The target was a DEAD/DEAH box helicase family protein from Gammaproteobacteria.

Target sequence: DEVGLGKTIEAGLVIHRQLLSGRANRVLILVPENLQHQWLVEMRRRFNLHVALFDAERFIESDASNPFEDTQLALVSLEWLGEDEKAQDALFAAGWDLLVVDEAHHL

Starting nanobody, numbered sequentially along the chain: DVQLQASGGGSVQAGGSLRLSCVASQNISDFNTIGWYRQVPGSQRERVALIGINGIKYAGSVEGRFTISRDNAKNSIYLQMNNLKPEDSAVYYCRAEGVRPYWGQGTQVTVSS

A model of the two together, with the target as the first chain:
């Protein structure tokens, strides 16, 4: 029933602790597109963390050389990342201290 | 709907000081990162000073000379720029990062030798 929600909360606790302590400075969250909104809401509601949502529009509209370098907490869909080689290159180049992957299967 | 208004730019001789202000239309504690960038025409925007989740970070070229601060009650951030050099001349922008980035309009800083 709530297996996917429990994983989001547990991951959120780790993210929150690592960012606030300074043990992680830059955190990447990779999720299926259909879970993006849930992650945004839960991070805000439970931890008061504003997750930066990256999508094709934001990536294209950025005038920074690497848009990922301007945020500490980024959320990216697995589907978009799998389709965009420029986004993949930029994501690898930006450097991350913590990677969180949510591959929720059956709910 | 986040509006950011930067001000405080101007002309100053090398060695002088300026203080930039940026006022947000909503509570700045709602942003994970907020800070200052600068841009010289024909170049990419450069990060100058950011207040992030776990602290403040400065570009190496301004460390020790520039100080960023925030006043949550006034929804403002400030950039105190001391010992200014001609290479600090640029348009300075404030930026806030929520779910998406928000940029203020720039304020020109000109440092003459």
């Amino acid at each position: 029933d709530e297996v996917g929600l429990g994983k989001t909360i547990e991951a959120g606790l780790v993210i929150h602790r690592q960012l606030l302590s300074g043990r992680a400075n830059r955190v990447l969250i990779l999720v299926p597109e259909n879970l993006q909104h849930q992650w945004l809401v839960e991070m805000r509601r439970r931890f008061n963390l504003h997750v930066a949502l990256f999508d094709a529009e934001r990536f294209i509209e950025s005038d920074a050389s690497n848009p990922f370098e301007d945020t500490q907490l980024a959320l990216v869909s697995l589907e978009w990342l799998g389709e965009d080689e420029k986004a993949q290159d930029a994501l690898f180049a930006a450097g991350w201290d913590l990677l969180v992957v949510d591959e929720a299967h059956h709910l | 709907d986040v509006q950011l208004q930067a001000s405080g730019g101007g002309s100053v001789q090398a060695g002088g000081s300026l203080r930039l202000s940026c006022v947000a239309s909503q509570n700045i504690s709602d942003f994970n990162t907020i800070g200052w960038y600068r841009q010289v025409p024909g170049s990419q925007r450069e990060r100058v000073a950011l207040i992030g989740i776990n602290g403040i970070k400065y570009a190496g070229s301004v460390e020790g000379r520039f100080t960023i601060s925030r006043d949550n009650a006034k929804n403002s951030i400030y950039l105190q720029m001391n010992n200014l050099k001609p290479e600090d001349s640029a348009v300075y922008y404030c930026r806030a990062e929520g779910v998406r980035p928000y940029w203020g309009q720039g304020t020109q800083v000109t440092v003459s030798s």

Every structure and binding outcome here came from computation, and nothing was measured.

## Mutant 1: T33->S + G98->D

T33 in the binder's CDR1 grazed target Q72, while G98 in CDR3 lay lightly against target H50, V51 and A52. The pair ranked worse than the starting design in the prediction. No reliable binding arrangement emerged, so the cost could not be traced to either the lost methyl group or the new charge.

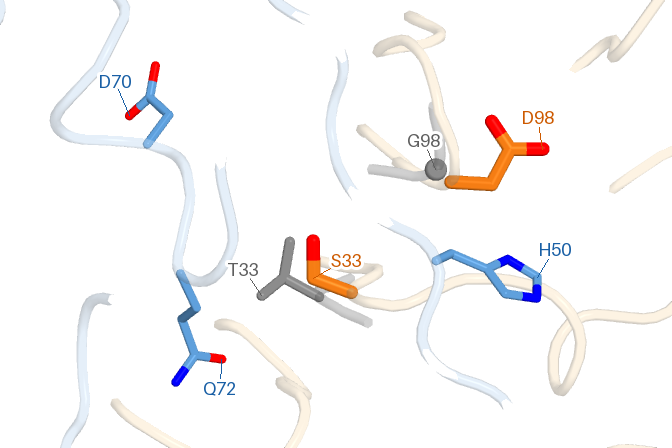
T33->S + G98->D near target H50, D70 and Q72, with old side chains in gray, new ones in orange and target residues in blue. Here and below, any dashes link polar atoms that lie close in one sampled model; the text follows the consensus of the predictions, so the two can differ.

## Mutant 2: D30->S + G52->R

D30 in CDR1 hydrogen-bonded to target H50 through its backbone, and G52 in CDR2 only brushed target Q72. Predicted affinity was higher, making this the best design so far.

S30 kept the backbone bond and added a side-chain bond to H50. R52 lay against target Q72 and R26, despite sharing the latter's positive charge. Binder N32 also gained bonds to the backbone of target Q72 and L73. Filling the space beside a glycine and improving the fit at H50 may both have helped.

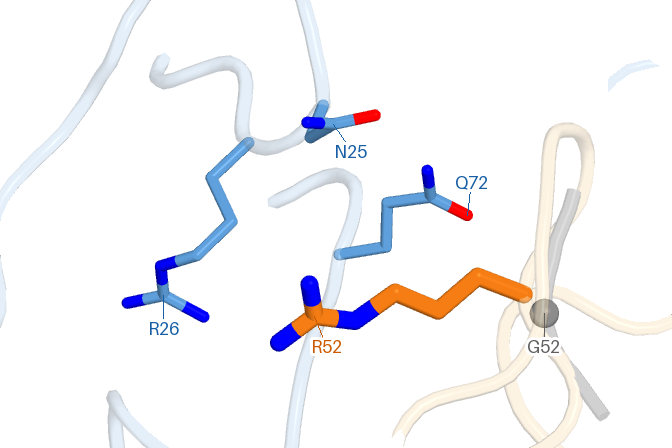
G52->R beside target N25, R26 and Q72.

## Mutant 3: G55->S

G55 in CDR2 had no steady contact with the target. The serine came out ahead in the prediction and joined S30 and R52 in the best design so far.

Its hydroxyl hydrogen-bonded to target N25, which probably explained the gain: a small polar group had reached a partner that glycine left unused. Nearby, binder N54 traded bonds to target A24 and Q72 for one to the backbone of target L20.

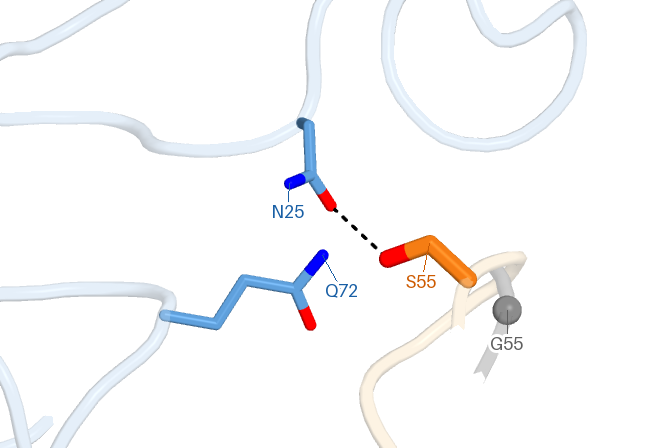
G55->S with target N25 and Q72.

## Mutant 4: S30->D + N54->T

Binder S30 held target H50 through both backbone and side chain, and N54 in CDR2 bonded to the backbone of target L19 and L20. Together the mutations were predicted to destabilize the complex relative to mutant 3.

D30 still touched H50 but lacked the side-chain bond, and T54 kept only the bond to L19. Each had given up a polar contact, so either could have been responsible.

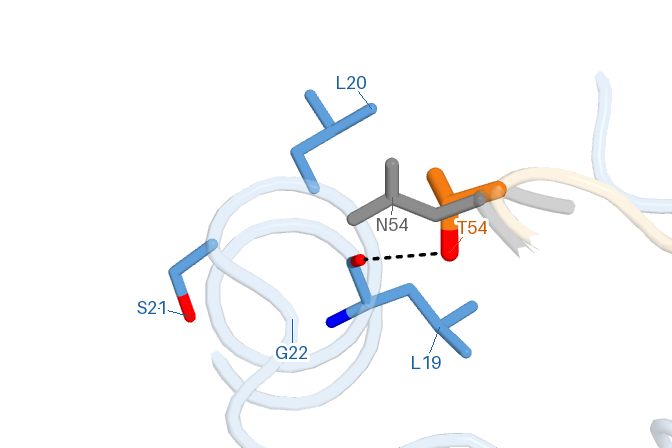
N54->T next to target L19, L20, S21 and G22.

## Mutant 5: S30->W + R95->G

Binder S30 was bonded to target H50. R95 in CDR3 rested against target D70 and bonded to its backbone, close to the like-charged target R58. Predicted affinity was far lower, and the model could not place the binder with confidence. Crowding by tryptophan and the hole left by arginine were both plausible causes.

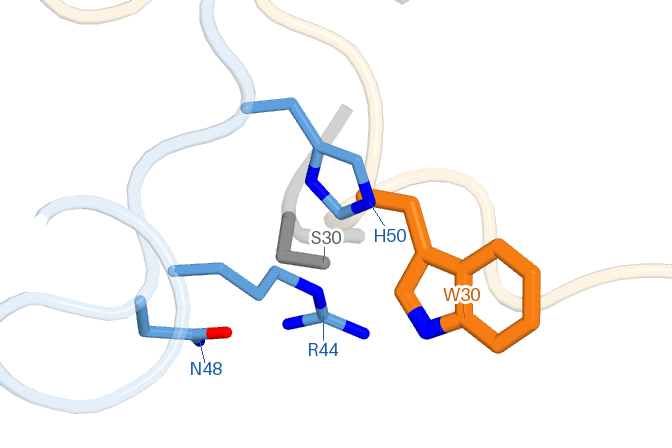
S30->W laid onto the earlier design's pose, near target R44, N48 and H50.

## Mutant 6: S30->E + N32->S

Alongside S30 and its bonds to target H50, the binder's N32 in CDR1 hydrogen-bonded to the backbone of target H50, Q72 and L73. This mutant came out behind mutant 3 in the prediction.

E30 preserved the H50 bonds and added a salt bridge with target R44, but S32 lost the bonds to Q72 and L73. Serine was probably too short to span the backbone groups that the asparagine amide had linked, and the new salt bridge apparently did not compensate.

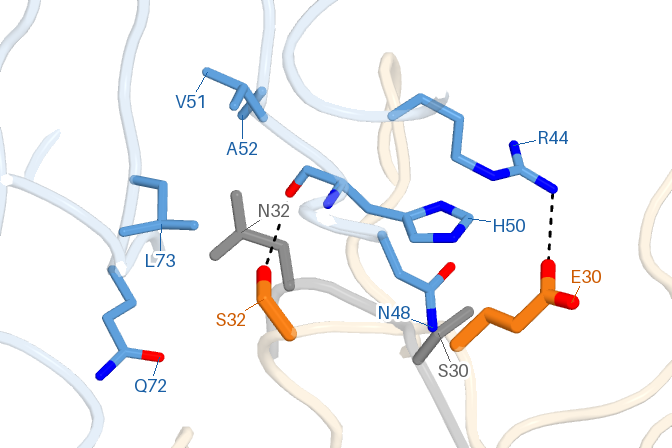
S30->E + N32->S among target R44, H50, Q72 and L73.

## Mutant 7: R95->Y

Binder R95 leaned on target D70 and bonded to its backbone, with target R58 nearby. Tyrosine ranked worse in the prediction.

Y95 only skimmed R58 and D70, and binder E97 lost contact with target T71. Arginine's flexible reach and hydrogen-bond donors seemed to be worth more than any relief from charge repulsion.

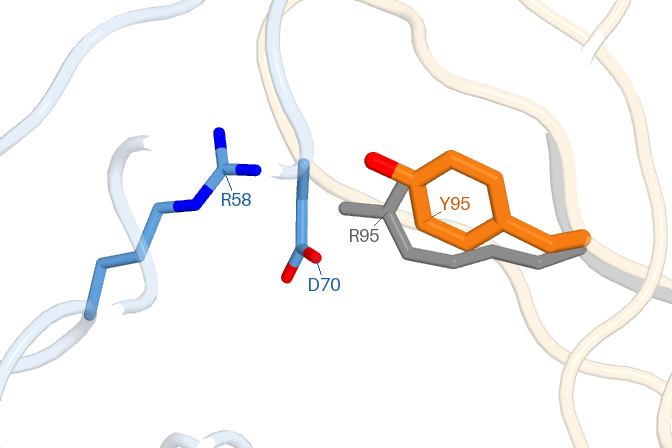
R95->Y between target R58 and D70.

## Mutant 8: R52->I

R52 in the binder's CDR2 lay along target R26 and Q72. With isoleucine there, predicted affinity fell.

I52 still touched Q72 but no longer reached R26, and the bond from binder S55 to target N25 disappeared. A purely hydrocarbon side chain may have been a poor match for this polar patch, even though it removed a like-charge pairing.

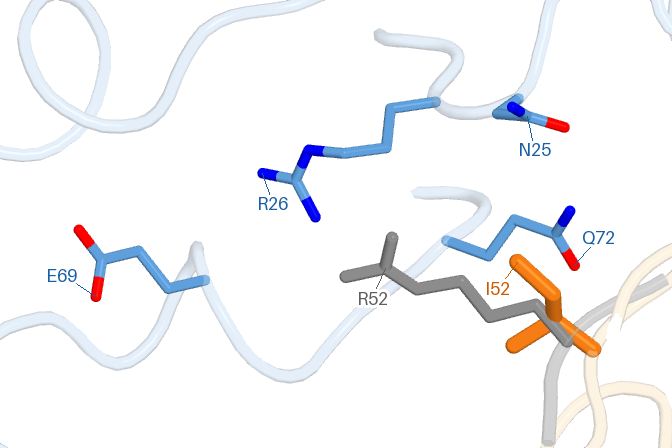
R52->I facing target N25, R26, E69 and Q72.

## Mutant 9: N32->S + G98->Y

Binder N32 linked the backbone of target H50, Q72 and L73, whereas G98 made only glancing contact with H50. The combination was predicted to destabilize the complex.

Y98 settled against H50, but S32 lost its hydrogen bonds to the target and hardly reached H50. As in mutant 6, shortening residue 32 was the likelier culprit, though it was not tested alone.

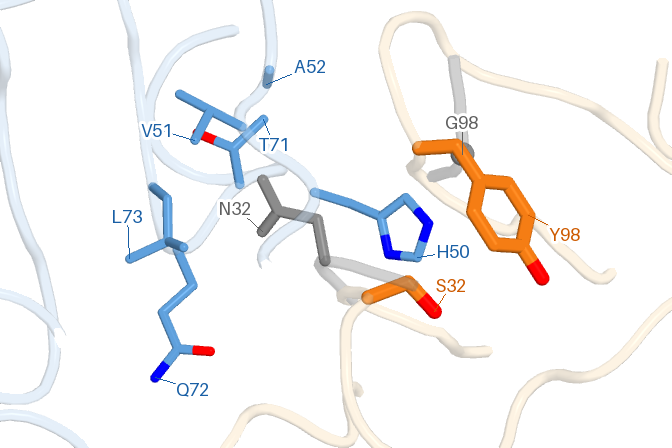
N32->S + G98->Y around target H50, Q72 and L73.

## Mutant 10: N54->W + G98->Y

Binder N54 bonded to the backbone of target L19 and L20, and G98 sat at the edge of target H50. Predicted affinity was essentially unchanged, so mutant 3 remained the best design so far.

W54 kept the L19 bond and lay against L20, while Y98 again met H50. However, binder S30 lost its backbone bond to H50 and binder F31 lost contact with that histidine. Both rings found room, but their gains may have been offset by these losses.

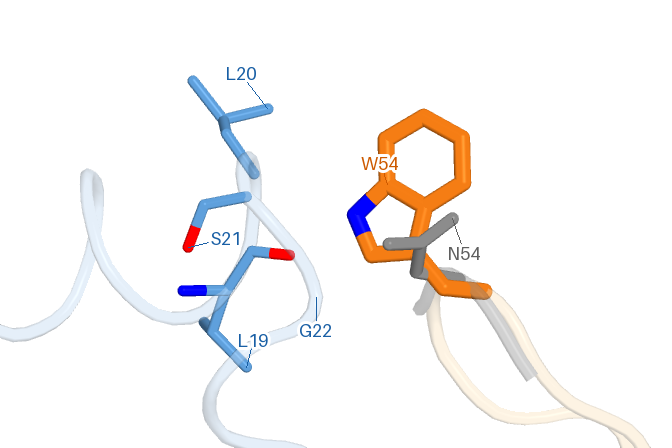
N54->W by target L19, L20, S21 and G22.

## Mutant 11: F31->L + N54->Y

F31 in CDR1 rested on target H50, and binder N54 bonded to the backbone of target L19 and L20. The pair came out behind in the prediction.

L31 made only faint contact with H50. Y54 touched both leucines without hydrogen-bonding to either, and binder R95 lost its bond to target D70. Since tryptophan had fitted at 54, lost contacts seemed a better explanation than bulk.

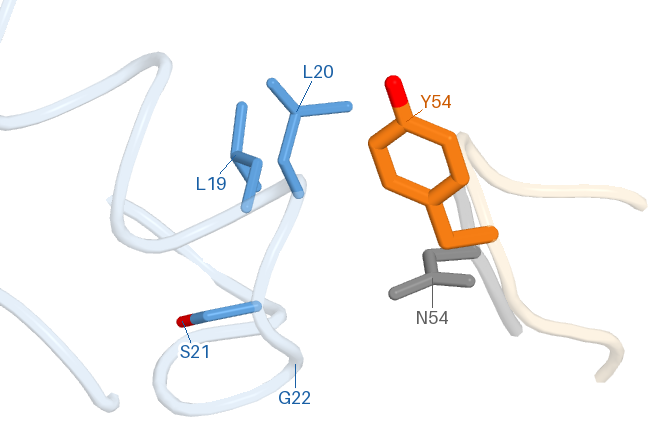
N54->Y alongside target L19, L20, S21 and G22.

## Mutant 12: N32->M + R95->Y

Binder N32 bonded to the backbone of target H50, Q72 and L73, and R95 to that of target D70. The predicted ranking was far worse.

M32 nestled among target L49, H50, Q72 and L73 but formed no hydrogen bonds, while Y95 did bond to the D70 backbone. R95->Y alone had cost less, which implicated methionine in the extra loss. It probably covered polar backbone groups without satisfying them.

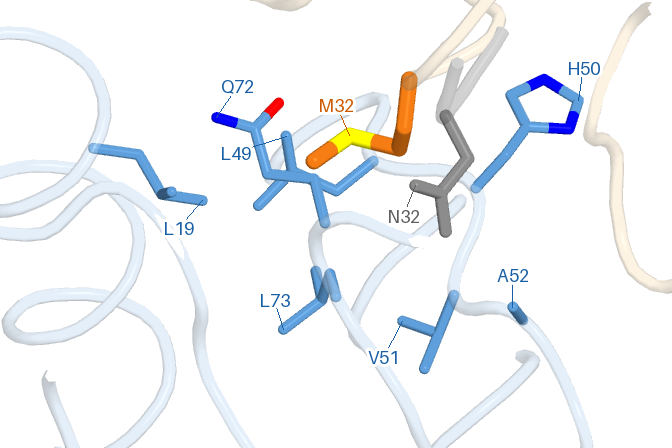
N32->M surrounded by target L49, H50, Q72 and L73.

## Mutant 13: N54->Q

The amide of binder N54 bonded to the backbone of target L19 and L20. Lengthening it by one carbon left the prediction about level, and the mutation was not kept.

Q54 retained the L20 bond and lay against target L20 and G22. It looked like an even exchange of a hydrogen bond for more surface contact.

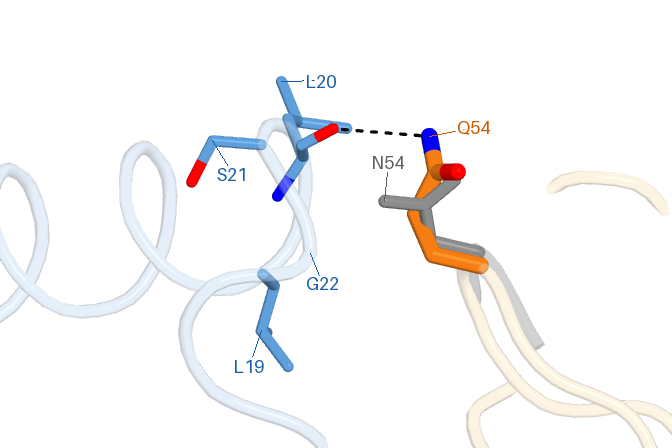
N54->Q close to target L19, L20, S21 and G22.

## Mutant 14: F31->S + E97->S

Binder F31 touched target H50. E97 in CDR3 sat against target A52 and T71 and formed a salt bridge with target R58. The double mutation was predicted to destabilize the complex severely, leaving no trustworthy bound structure.

Losing the salt bridge was a reasonable suspect, particularly as E97 may have buffered the positive charges of binder R95 and target R58. The missing F31 ring could also have contributed.

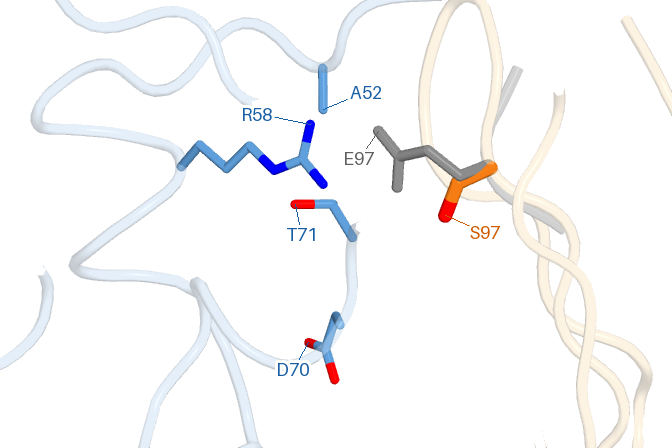
E97->S overlaid on the earlier design's pose, with target A52, R58, D70 and T71.

## Mutant 15: S55->R + P101->K

Binder S55 bonded to target N25, and P101 in CDR3 rested against target R58. Predicted affinity dropped sharply, and the binder's placement became uncertain.

Both mutations would have brought positive charge toward target arginines, R26 near position 55 and R58 near position 101. Repulsion was one possible cause, as was the loss of proline's hold on the loop's shape.

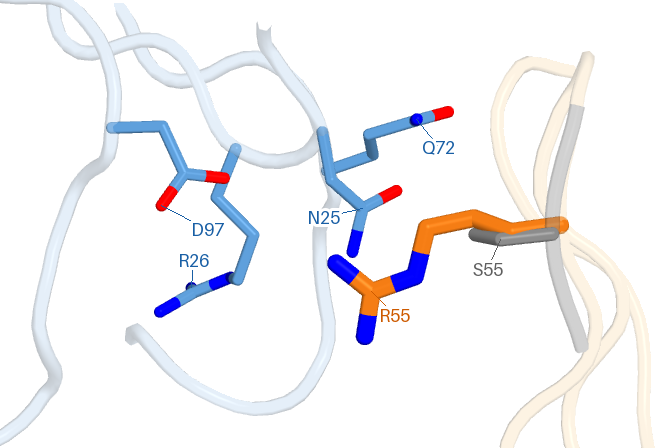
S55->R placed on the earlier design's pose, near target N25, R26, Q72 and D97.

## Mutant 16: R95->Q

Binder R95 contacted target D70 and its backbone from beside target R58. Glutamine came out far behind in the prediction.

Q95 made no lasting contact with the target. Together with the tyrosine result, this suggested that polarity alone was insufficient, and that arginine's length and positive charge suited the acidic D70 site.

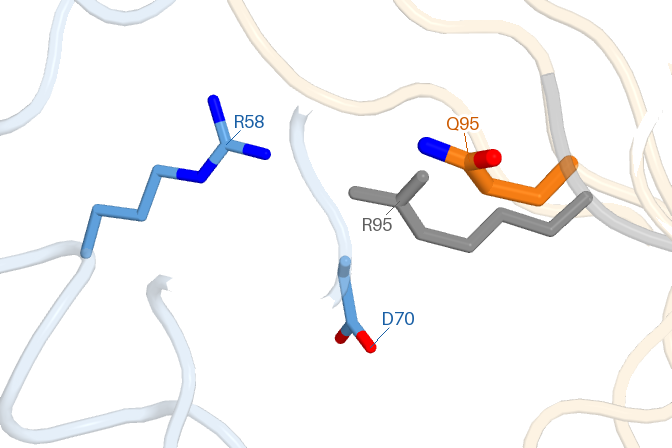
R95->Q with target R58 and D70.

## Mutant 17: I53->M + S55->R

I53 in CDR2 touched target L19 and bonded through its own backbone to target Q72, while binder S55 bonded to target N25. The mutant ranked far worse, with no dependable predicted arrangement.

R55 had now appeared in two large losses, hinting that a long cation fitted poorly here. It had a partner mutation each time, so the case remained circumstantial.

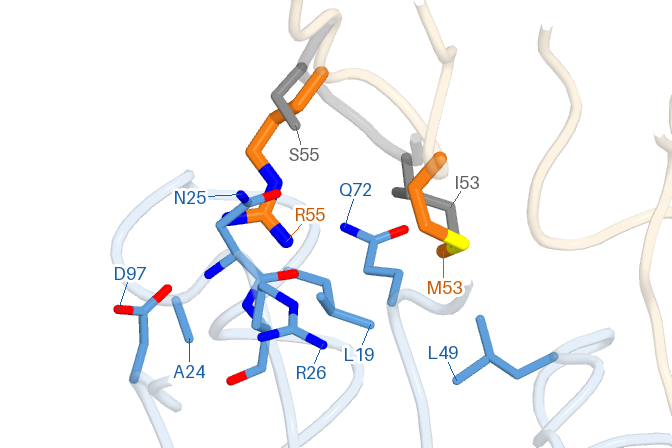
I53->M + S55->R superimposed on the earlier design's pose, near target L19, N25, R26 and Q72.

## Mutant 18: R52->T + G98->V

Binder R52 lay against target Q72 and the like-charged R26, and G98 only just reached target H50. Predicted affinity was higher than for mutant 3, and both mutations were kept.

T52 stayed against Q72 and hydrogen-bonded to both Q72 and target N25. It is beta-branched like the isoleucine tried earlier, but its hydroxyl could engage those amides. V98 made firm contact with H50, while binder F31 lost its own. Both new residues looked useful, although their contributions were not separated.

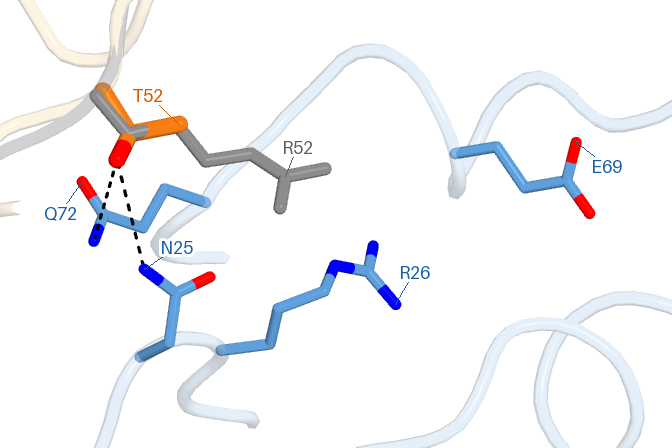
R52->T among target N25, R26, E69 and Q72.

## The resulting design and the target's preferences

Mutant 18 was the best overall, carrying D30->S + G52->T + G55->S + G98->V relative to the start. It ranked far better than the starting nanobody in the prediction, with a confidently modelled interface.

Final sequence: DVQLQASGGGSVQAGGSLRLSCVASQNISSFNTIGWYRQVPGSQRERVALITINSIKYAGSVEGRFTISRDNAKNSIYLQMNNLKPEDSAVYYCRAEVVRPYWGQGTQVTVSS

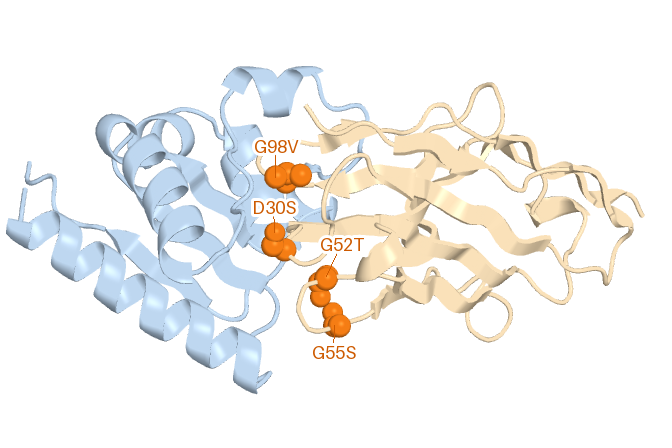
The whole final complex, with the target in pale blue, the binder in pale orange and side chains that differ from the start as orange spheres.

The predictions favor a binder that satisfies this target's backbone groups and polar side chains. The clearest preferences were for asparagine at binder position 32, linking the backbone of target H50, Q72 and L73, and arginine at 95, reaching target D70. Around them, the predictions favor keeping E97 paired with target R58 and P101 beside it. Framework Y37 and R47 also engaged target D70, and V99 bonded to the backbone of target L53, though none of these was mutated.

Small hydroxyl residues are favored at binder positions 52 and 55, facing target N25 and Q72, and at 30, beside target H50. Only the serine at 55 was shown to help on its own. Valine at 98 appears to suit H50, and position 54 accepted glutamine, or tryptophan alongside Y98, without a net gain.

The predictions argue against shortening residue 32 or making it nonpolar, replacing R95 merely to relieve its apparent repulsion with target R58, and putting isoleucine at 52. More tentatively, they also disfavor positive charge at 55 or 101 and an acid at 98.